Q: What are the sequences?

A: The target is a beta/gamma crystallin: MPTIRKTAGNLFAVALLAAGFSVATPAHVASAMSQTPCITGDLLHIWGHYTRPLIVGPSGPFEFCAANAGTMGLGPGAWVDKISTGNNDIQMNDANGATVRISRWNIVTYPNQPPNITSIQIF

The starting antibody Fv, with each chain numbered sequentially, is: VH: QVQLQESGPELVKPGASVKISCKASGYTSTISSASWVKQSNGKSLEWIGIIYTRDGDTNYNQKFKGKATLTVDQASSTAYMQLNSLTSEDSAVYYCVRTVSGPPPGYYWGQGTTLTVSS VL: DIVLTQSPSSIYASLGERVTLTCKASQDIFGFLNWFQQKPGKSPKTLIYRAGKLADGVPSRFSGGGSGQDYSLTISSLEFEDIGIYYCLQNLDKSKTFGGGTRLEIK

Structure prediction before any mutation:
Amino acid sequence: MPTIRKTAGNLFAVALLAAGFSVATPAHVASAMSQTPCITGDLLHIWGHYTRPLIVGPSGPFEFCAANAGTMGLGPGAWVDKISTGNNDIQMNDANGATVRISRWNIVTYPNQPPNITSIQIF
Amino acid sequence: QVQLQESGPELVKPGASVKISCKASGYTSTISSASWVKQSNGKSLEWIGIIYTRDGDTNYNQKFKGKATLTVDQASSTAYMQLNSLTSEDSAVYYCVRTVSGPPPGYYWGQGTTLTVSS
Amino acid sequence: DIVLTQSPSSIYASLGERVTLTCKASQDIFGFLNWFQQKPGKSPKTLIYRAGKLADGVPSRFSGGGSGQDYSLTISSLEFEDIGIYYCLQNLDKSKTFGGGTRLEIK
């Protein structure tokens, strides 16, 4: 069950305690959207974890920031635990075919049932 | 290396408007936003607002709503701030500050624009 | 708005001395804290981003740290060129705020 908070631009839960281990960087698909260092709360900020066979890639937590309009694939087995949209309107595309739209300046946390997300789009 | 050039000093009368420019050169494709900062009496720094280059969205410090209007021209990599209904309290140095995602990431400051409002 | 409180307001220190400046936020800002230096007659210059990351071209005697609400800037060995005013800025939320500044002088 997702936990959704609208922020007035100031609430940012620290998810790092459970994810204090090394994180895998999501692979880029040929896309205009790009990863960037997480220097400001204005960026799209994604926390998640991979659950997948080792031959596909490492499992465990991942975290990245992104900017610019476009779409980024997350690769197989990506589960999104938390999103801070910053100044970005986004869509997540679920592996089941559903879509989830989240407007800017929102933080969404999935403490129990994170979605399996194949790609994320910044509009 | 990002370099920022602000427009030169302005001497204006009360009640007038002024438009300050901030032209970026260098790694301009890595610039995601422009912020404006007021410095009063050589010390006090106040964030005025920010404009995002992707879609022109803005966020203003409540104190400066109605006073400042931010715009950007992506083709020339130039950000603008218009200040309206000027009073002597608007006399200050105004900095543009650009956020650069990398490499290297950080904030880059213009040289400042001195605004003097006097009758 | 998130309020940043810098202390002390002024420091008088000797050349070679270790100097520490603090910036306290009114709420957790999760390391979204930046430090700027303004030398006399100059525009501000970025020293530290994301609480502890040294900006390009900044001498290694500068370091930043902290978490939650409490952040610091340290100059390991004060040099004459370090005279100026130091500001912190939080960039967590859509409203950005500065601290009041700390003036650093050589005695």

Q: Where does it sit?

A: Mainly on the target's Thr36 to Asp42 loop, with Asn87, Arg104 and Trp105 nearby. All structures and binding effects here are a model's predictions, not measurements.

Q: What does changing heavy tyrosine 107 to glycine do?

A: This CDR-H3 tyrosine only grazes target Thr40, and the change is predicted to be neutral. Glycine makes no lasting contact, so the ring probably contributes little. The starting design remains the reference.

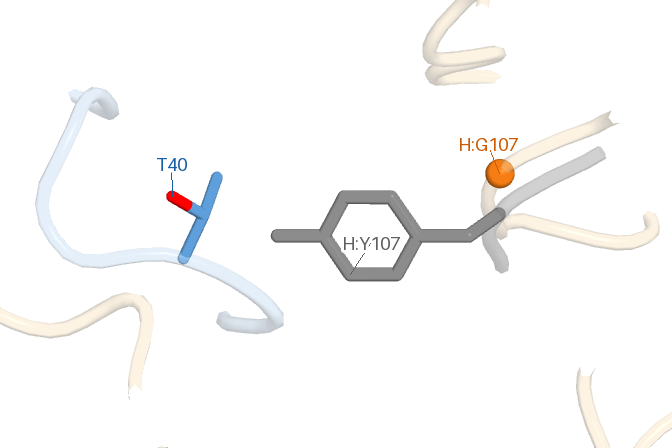
Heavy tyrosine 107 to glycine near Thr40, with the old side chain gray, the new orange and the target blue. The close-ups each come from a single predicted structure, whose polar contacts are dashed; a bond that most other predictions lack is treated as absent in the text.

Q: And heavy isoleucine 31 to tyrosine, with light phenylalanine 30 to valine?

A: Neither original residue, in CDR-H1 and CDR-L1 respectively, touches the target steadily. The variant outperforms in silico and becomes the reference. The pose shifts and Tyr31 packs against target Leu43 and Ala67, while Val30 makes no stable contact. The added nonpolar packing may explain the gain, though neither change is isolated.

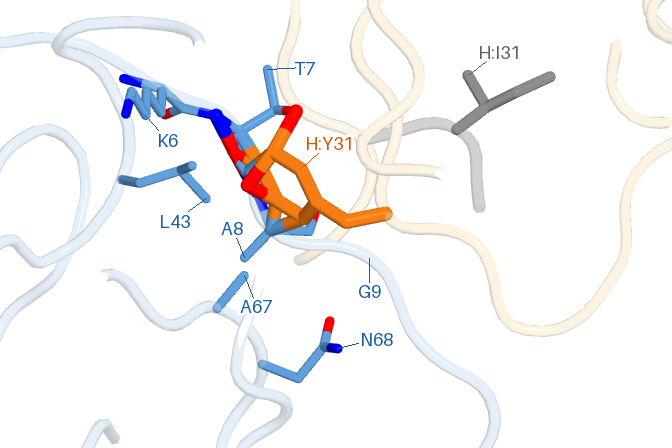
Heavy isoleucine 31 to tyrosine, with target Leu43, Ala67 and Asn68.

Q: What about heavy tyrosine 31 to serine, with light serine 95 to proline?

A: Tyr31 rests on target Leu43 and Ala67; Ser95, in CDR-L3, has no steady contact. The pair is expected to reduce affinity sharply and is dropped. No reliable pose emerges. Serine may forfeit the ring's packing, or proline may distort its loop.

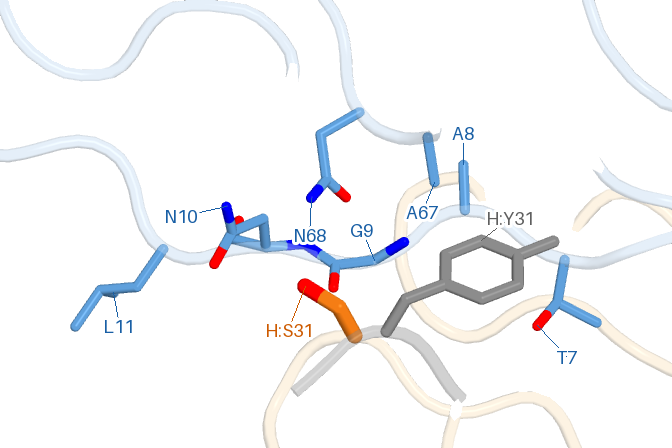
Heavy tyrosine 31 to serine, with target Ala8, Ala67 and Asn68.

Q: Heavy aspartate 57 to asparagine, plus light glycine 31 to lysine?

A: Asp57, in CDR-H2, forms a salt bridge with target Arg104; Gly31 has no regular partner. Predicted binding is about unchanged, so the reference stays. Asn57 only brushes Asn87 and Arg104, and Lys31 finds no partner either. In the shifted pose, heavy Tyr31 hydrogen-bonds to target Asp42, possibly offsetting the lost bridge.

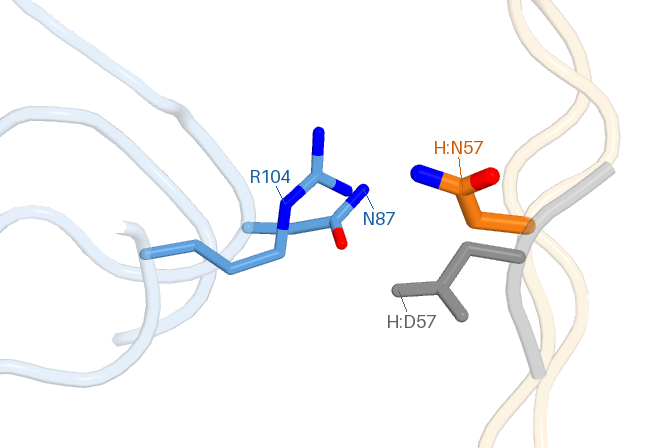
Heavy aspartate 57 to asparagine, with target Asn87 and Arg104.

Q: Heavy tyrosine 107 to isoleucine?

A: The tyrosine still just skims target Thr40. This variant is predicted to bind more tightly and becomes the reference. Ile107 packs on target Ile39, and as the pose adjusts, heavy Thr99 reaches Ile39 and Thr40 while light Phe32 reaches His45. A branched hydrocarbon plausibly fits against Ile39 in a way that neither tyrosine nor glycine does.

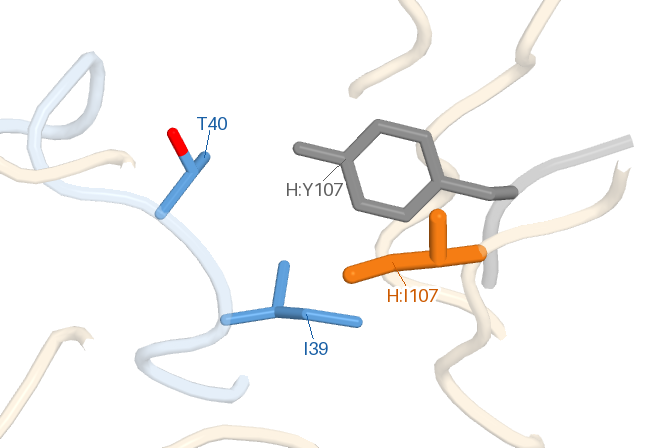
Heavy tyrosine 107 to isoleucine, with target Ile39 and Thr40.

Q: How do heavy threonine 30 to serine and heavy glycine 106 to arginine fare together?

A: Thr30 leans on target Thr36, and Gly106 lightly touches Ile39. The variant underperforms in silico and is set aside. Ser30 barely reaches Asn68, Arg106 has no stable contact, and heavy Tyr31 and Thr99 lose their packing on Thr40. Either the missing methyl group or the bulky charge near Ile39 could be responsible.

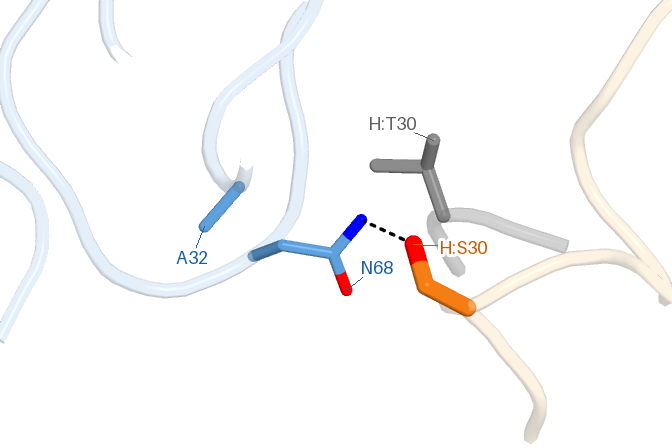
Heavy threonine 30 to serine, with target Ala32 and Asn68.

Q: Light phenylalanine 32 to tryptophan?

A: This CDR-L1 ring lies against target Ile39, Thr40, Gly41 and His45. The change is predicted to weaken binding and is not kept. Tryptophan retains those contacts and adds Cys38, but the pose moves. Light Arg50 and Asn91 lose hydrogen bonds to the backbone of Cys38 and Ile39, although Asn91 rearranges its bond to Thr40. The larger ring may displace its neighbors.

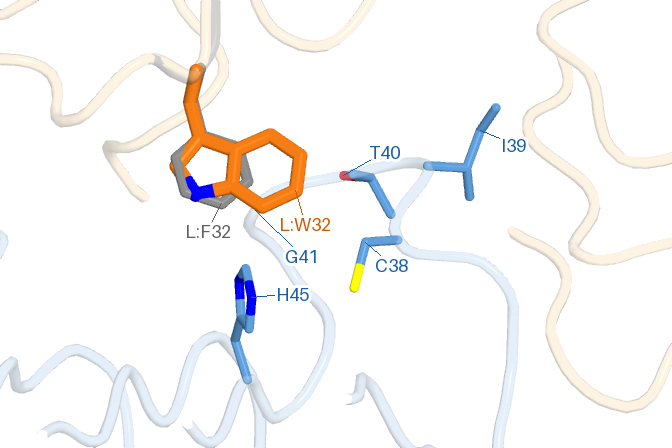
Light phenylalanine 32 to tryptophan, with target Cys38 through Gly41 and His45.

Q: Light valine 30 to aspartate?

A: Val30 now packs on target Trp47. The predicted effect is neutral, and valine stays. Aspartate only grazes His45 and Trp47, while heavy Arg54 trades packing on Asn68 for hydrogen bonds to Asn87 and Asn88. The Trp47 contact seems dispensable.

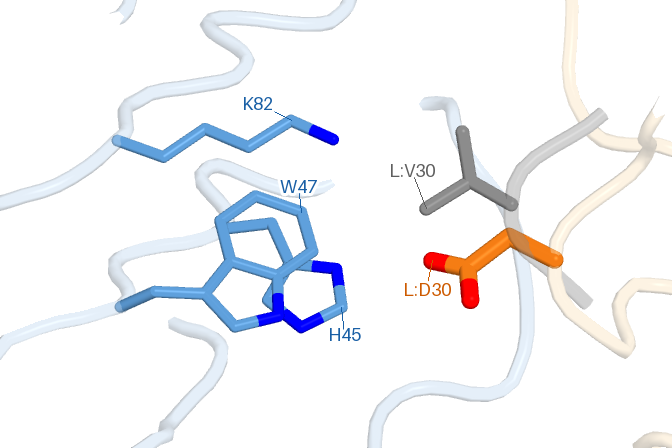
Light valine 30 to aspartate, with target His45, Trp47 and Lys82.

Q: Heavy isoleucine 50 to threonine, with light phenylalanine 32 to leucine?

A: Ile50, in CDR-H2, scarcely touches target Asp42; Phe32 covers Ile39 through Gly41 and His45. The variant is predicted to bind far more weakly, leaving the reference in place. Thr50 makes no steady contact, and Leu32 merely brushes Gly41 in a shifted pose. Losing the flat ring is the likelier cause, but Thr50 may contribute.

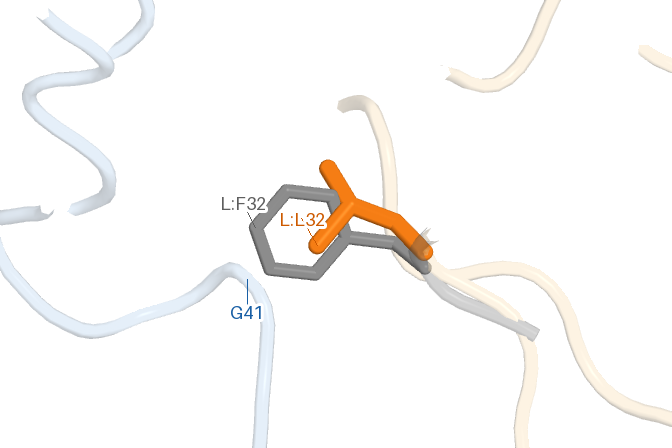
Light phenylalanine 32 to leucine, with target Gly41.

Q: What about heavy aspartate 57 to asparagine alone?

A: Here Asp57 hydrogen-bonds to target Asn87 and pairs with Arg104. Affinity is expected to hold level, and aspartate is retained. Asparagine hardly touches either partner, suggesting those interactions add little, perhaps because water competes for them.

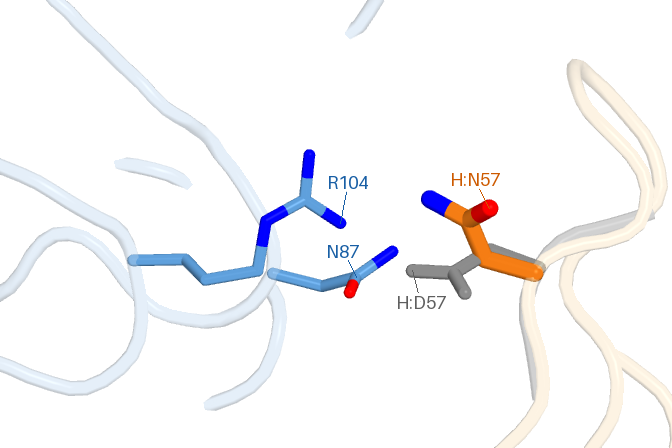
Heavy aspartate 57 to asparagine, beside target Asn87 and Arg104.

Q: Heavy tyrosine 31 to tryptophan, with light phenylalanine 32 to tyrosine?

A: Tyr31 packs on target Thr40, Asp42, Leu43 and Ala67 and hydrogen-bonds to Asp42; Phe32 sits on Ile39 through Gly41 and His45. The pair is expected to enhance affinity and becomes the reference. Trp31 keeps the packing without the hydrogen bond. Tyr32 exchanges Ile39 for Cys38 and hydrogen-bonds to His45, while light Arg50 loses its bond to Cys38 as the pose shifts. Tyrosine's hydroxyl may add a polar anchor without tryptophan's bulk, though the credit cannot be divided.

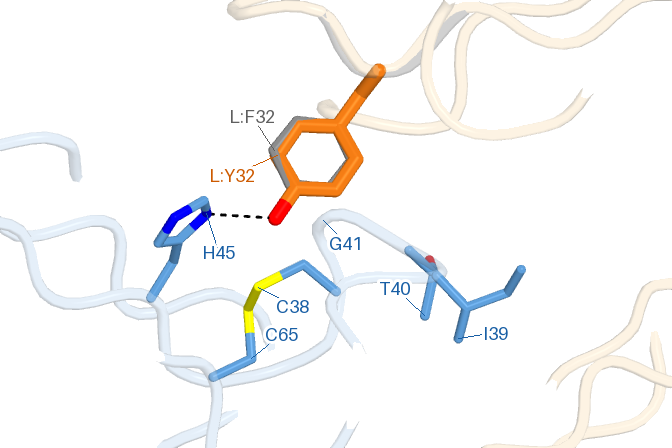
Light phenylalanine 32 to tyrosine, with target Cys38 through Gly41 and His45.

Q: Heavy serine 101 to asparagine, with light tyrosine 32 to isoleucine?

A: Ser101, in CDR-H3, touches target Thr36; Tyr32 contacts Cys38, Thr40, Gly41 and His45. This is predicted to be strongly deleterious and is discarded. Asn101 still meets Thr36, but Ile32 only skims Gly41 and Ser84, and heavy Pro105 and Ile107 lose hold of Ile39. Again, the missing ring is the probable cause.

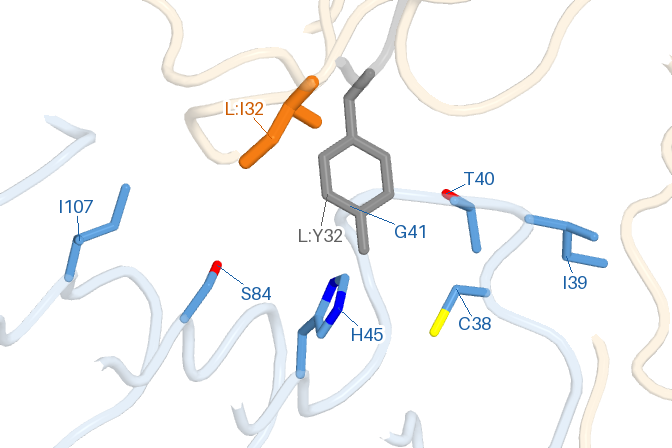
Light tyrosine 32 to isoleucine, with target Cys38 through Gly41, His45 and Ser84.

Q: Heavy tryptophan 31 to tyrosine, with heavy tyrosine 52 to aspartate?

A: Trp31 covers target Thr40, Asp42, Leu43 and Ala67; Tyr52, in CDR-H2, packs on Asp42 and Asn87 and hydrogen-bonds to Asp42. The variant matches the reference in silico without replacing it. Asp52 has no lasting contact, but Tyr31 hydrogen-bonds to Asp42 and heavy Ser101 to Thr36, which may compensate.

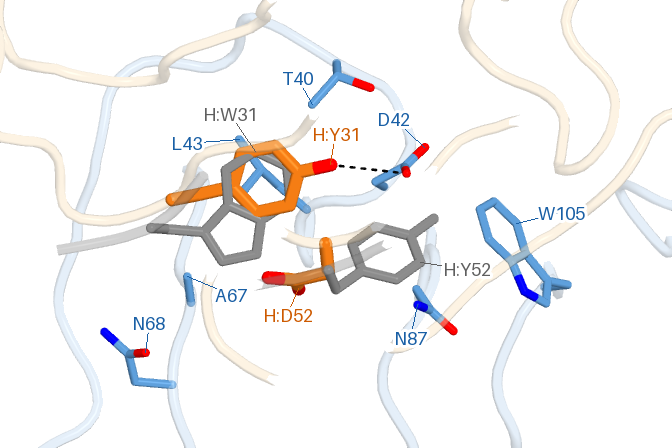
Heavy tryptophan 31 to tyrosine and tyrosine 52 to aspartate, with target Thr40, Asp42, Leu43, Ala67 and Asn87.

Q: Light tyrosine 32 to leucine, with light lysine 94 to glutamate?

A: Tyr32 packs on target Cys38, Thr40 and Gly41 and bonds to His45. Lys94, in CDR-L3, packs on Ala8 and Trp105 and shares a backbone hydrogen bond with Thr7. The pair is predicted to weaken binding greatly and is dropped. No dependable pose results. Ring loss fits the earlier pattern, though the charge reversal may also matter.

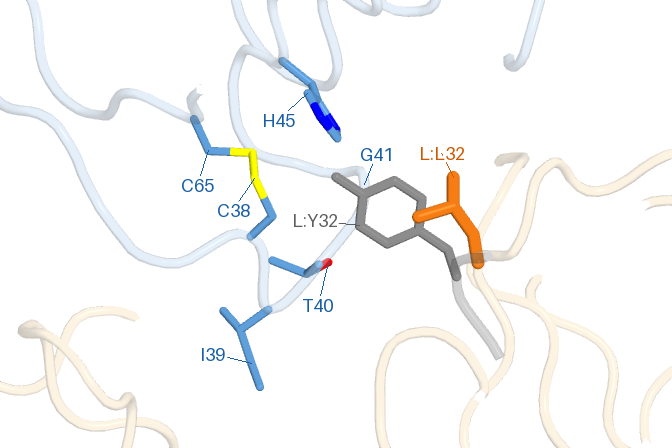
Light tyrosine 32 to leucine, with target Cys38 through Gly41 and His45.

Q: Which design is best overall?

A: The one carrying heavy Trp31 and Ile107 with light Val30 and Tyr32, predicted to bind far more tightly than the start: VH: QVQLQESGPELVKPGASVKISCKASGYTSTWSSASWVKQSNGKSLEWIGIIYTRDGDTNYNQKFKGKATLTVDQASSTAYMQLNSLTSEDSAVYYCVRTVSGPPPGIYWGQGTTLTVSS VL: DIVLTQSPSSIYASLGERVTLTCKASQDIVGYLNWFQQKPGKSPKTLIYRAGKLADGVPSRFSGGGSGQDYSLTISSLEFEDIGIYYCLQNLDKSKTFGGGTRLEIK

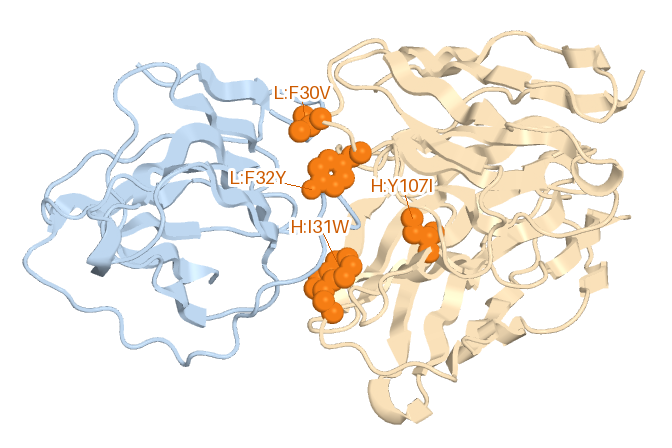
The final complex, target pale blue and binder pale orange, with changed side chains as orange spheres.

Q: What does this target want from a binder?

A: The predictions favor close packing around its Cys38 to Leu43 stretch: tyrosine or phenylalanine at light 32 beside His45, tryptophan or tyrosine at heavy 31 over Leu43 and Ala67, and isoleucine at heavy 107 against Ile39. Light Asn91 bonds to that loop's backbone and light Lys96 pairs with Asp42, though neither is varied. Heavy 57 and light 30 appear tolerant.

The predictions disfavor tryptophan at light 32. Judging from paired changes only, they also argue against leucine or isoleucine there, and against serine at heavy 31.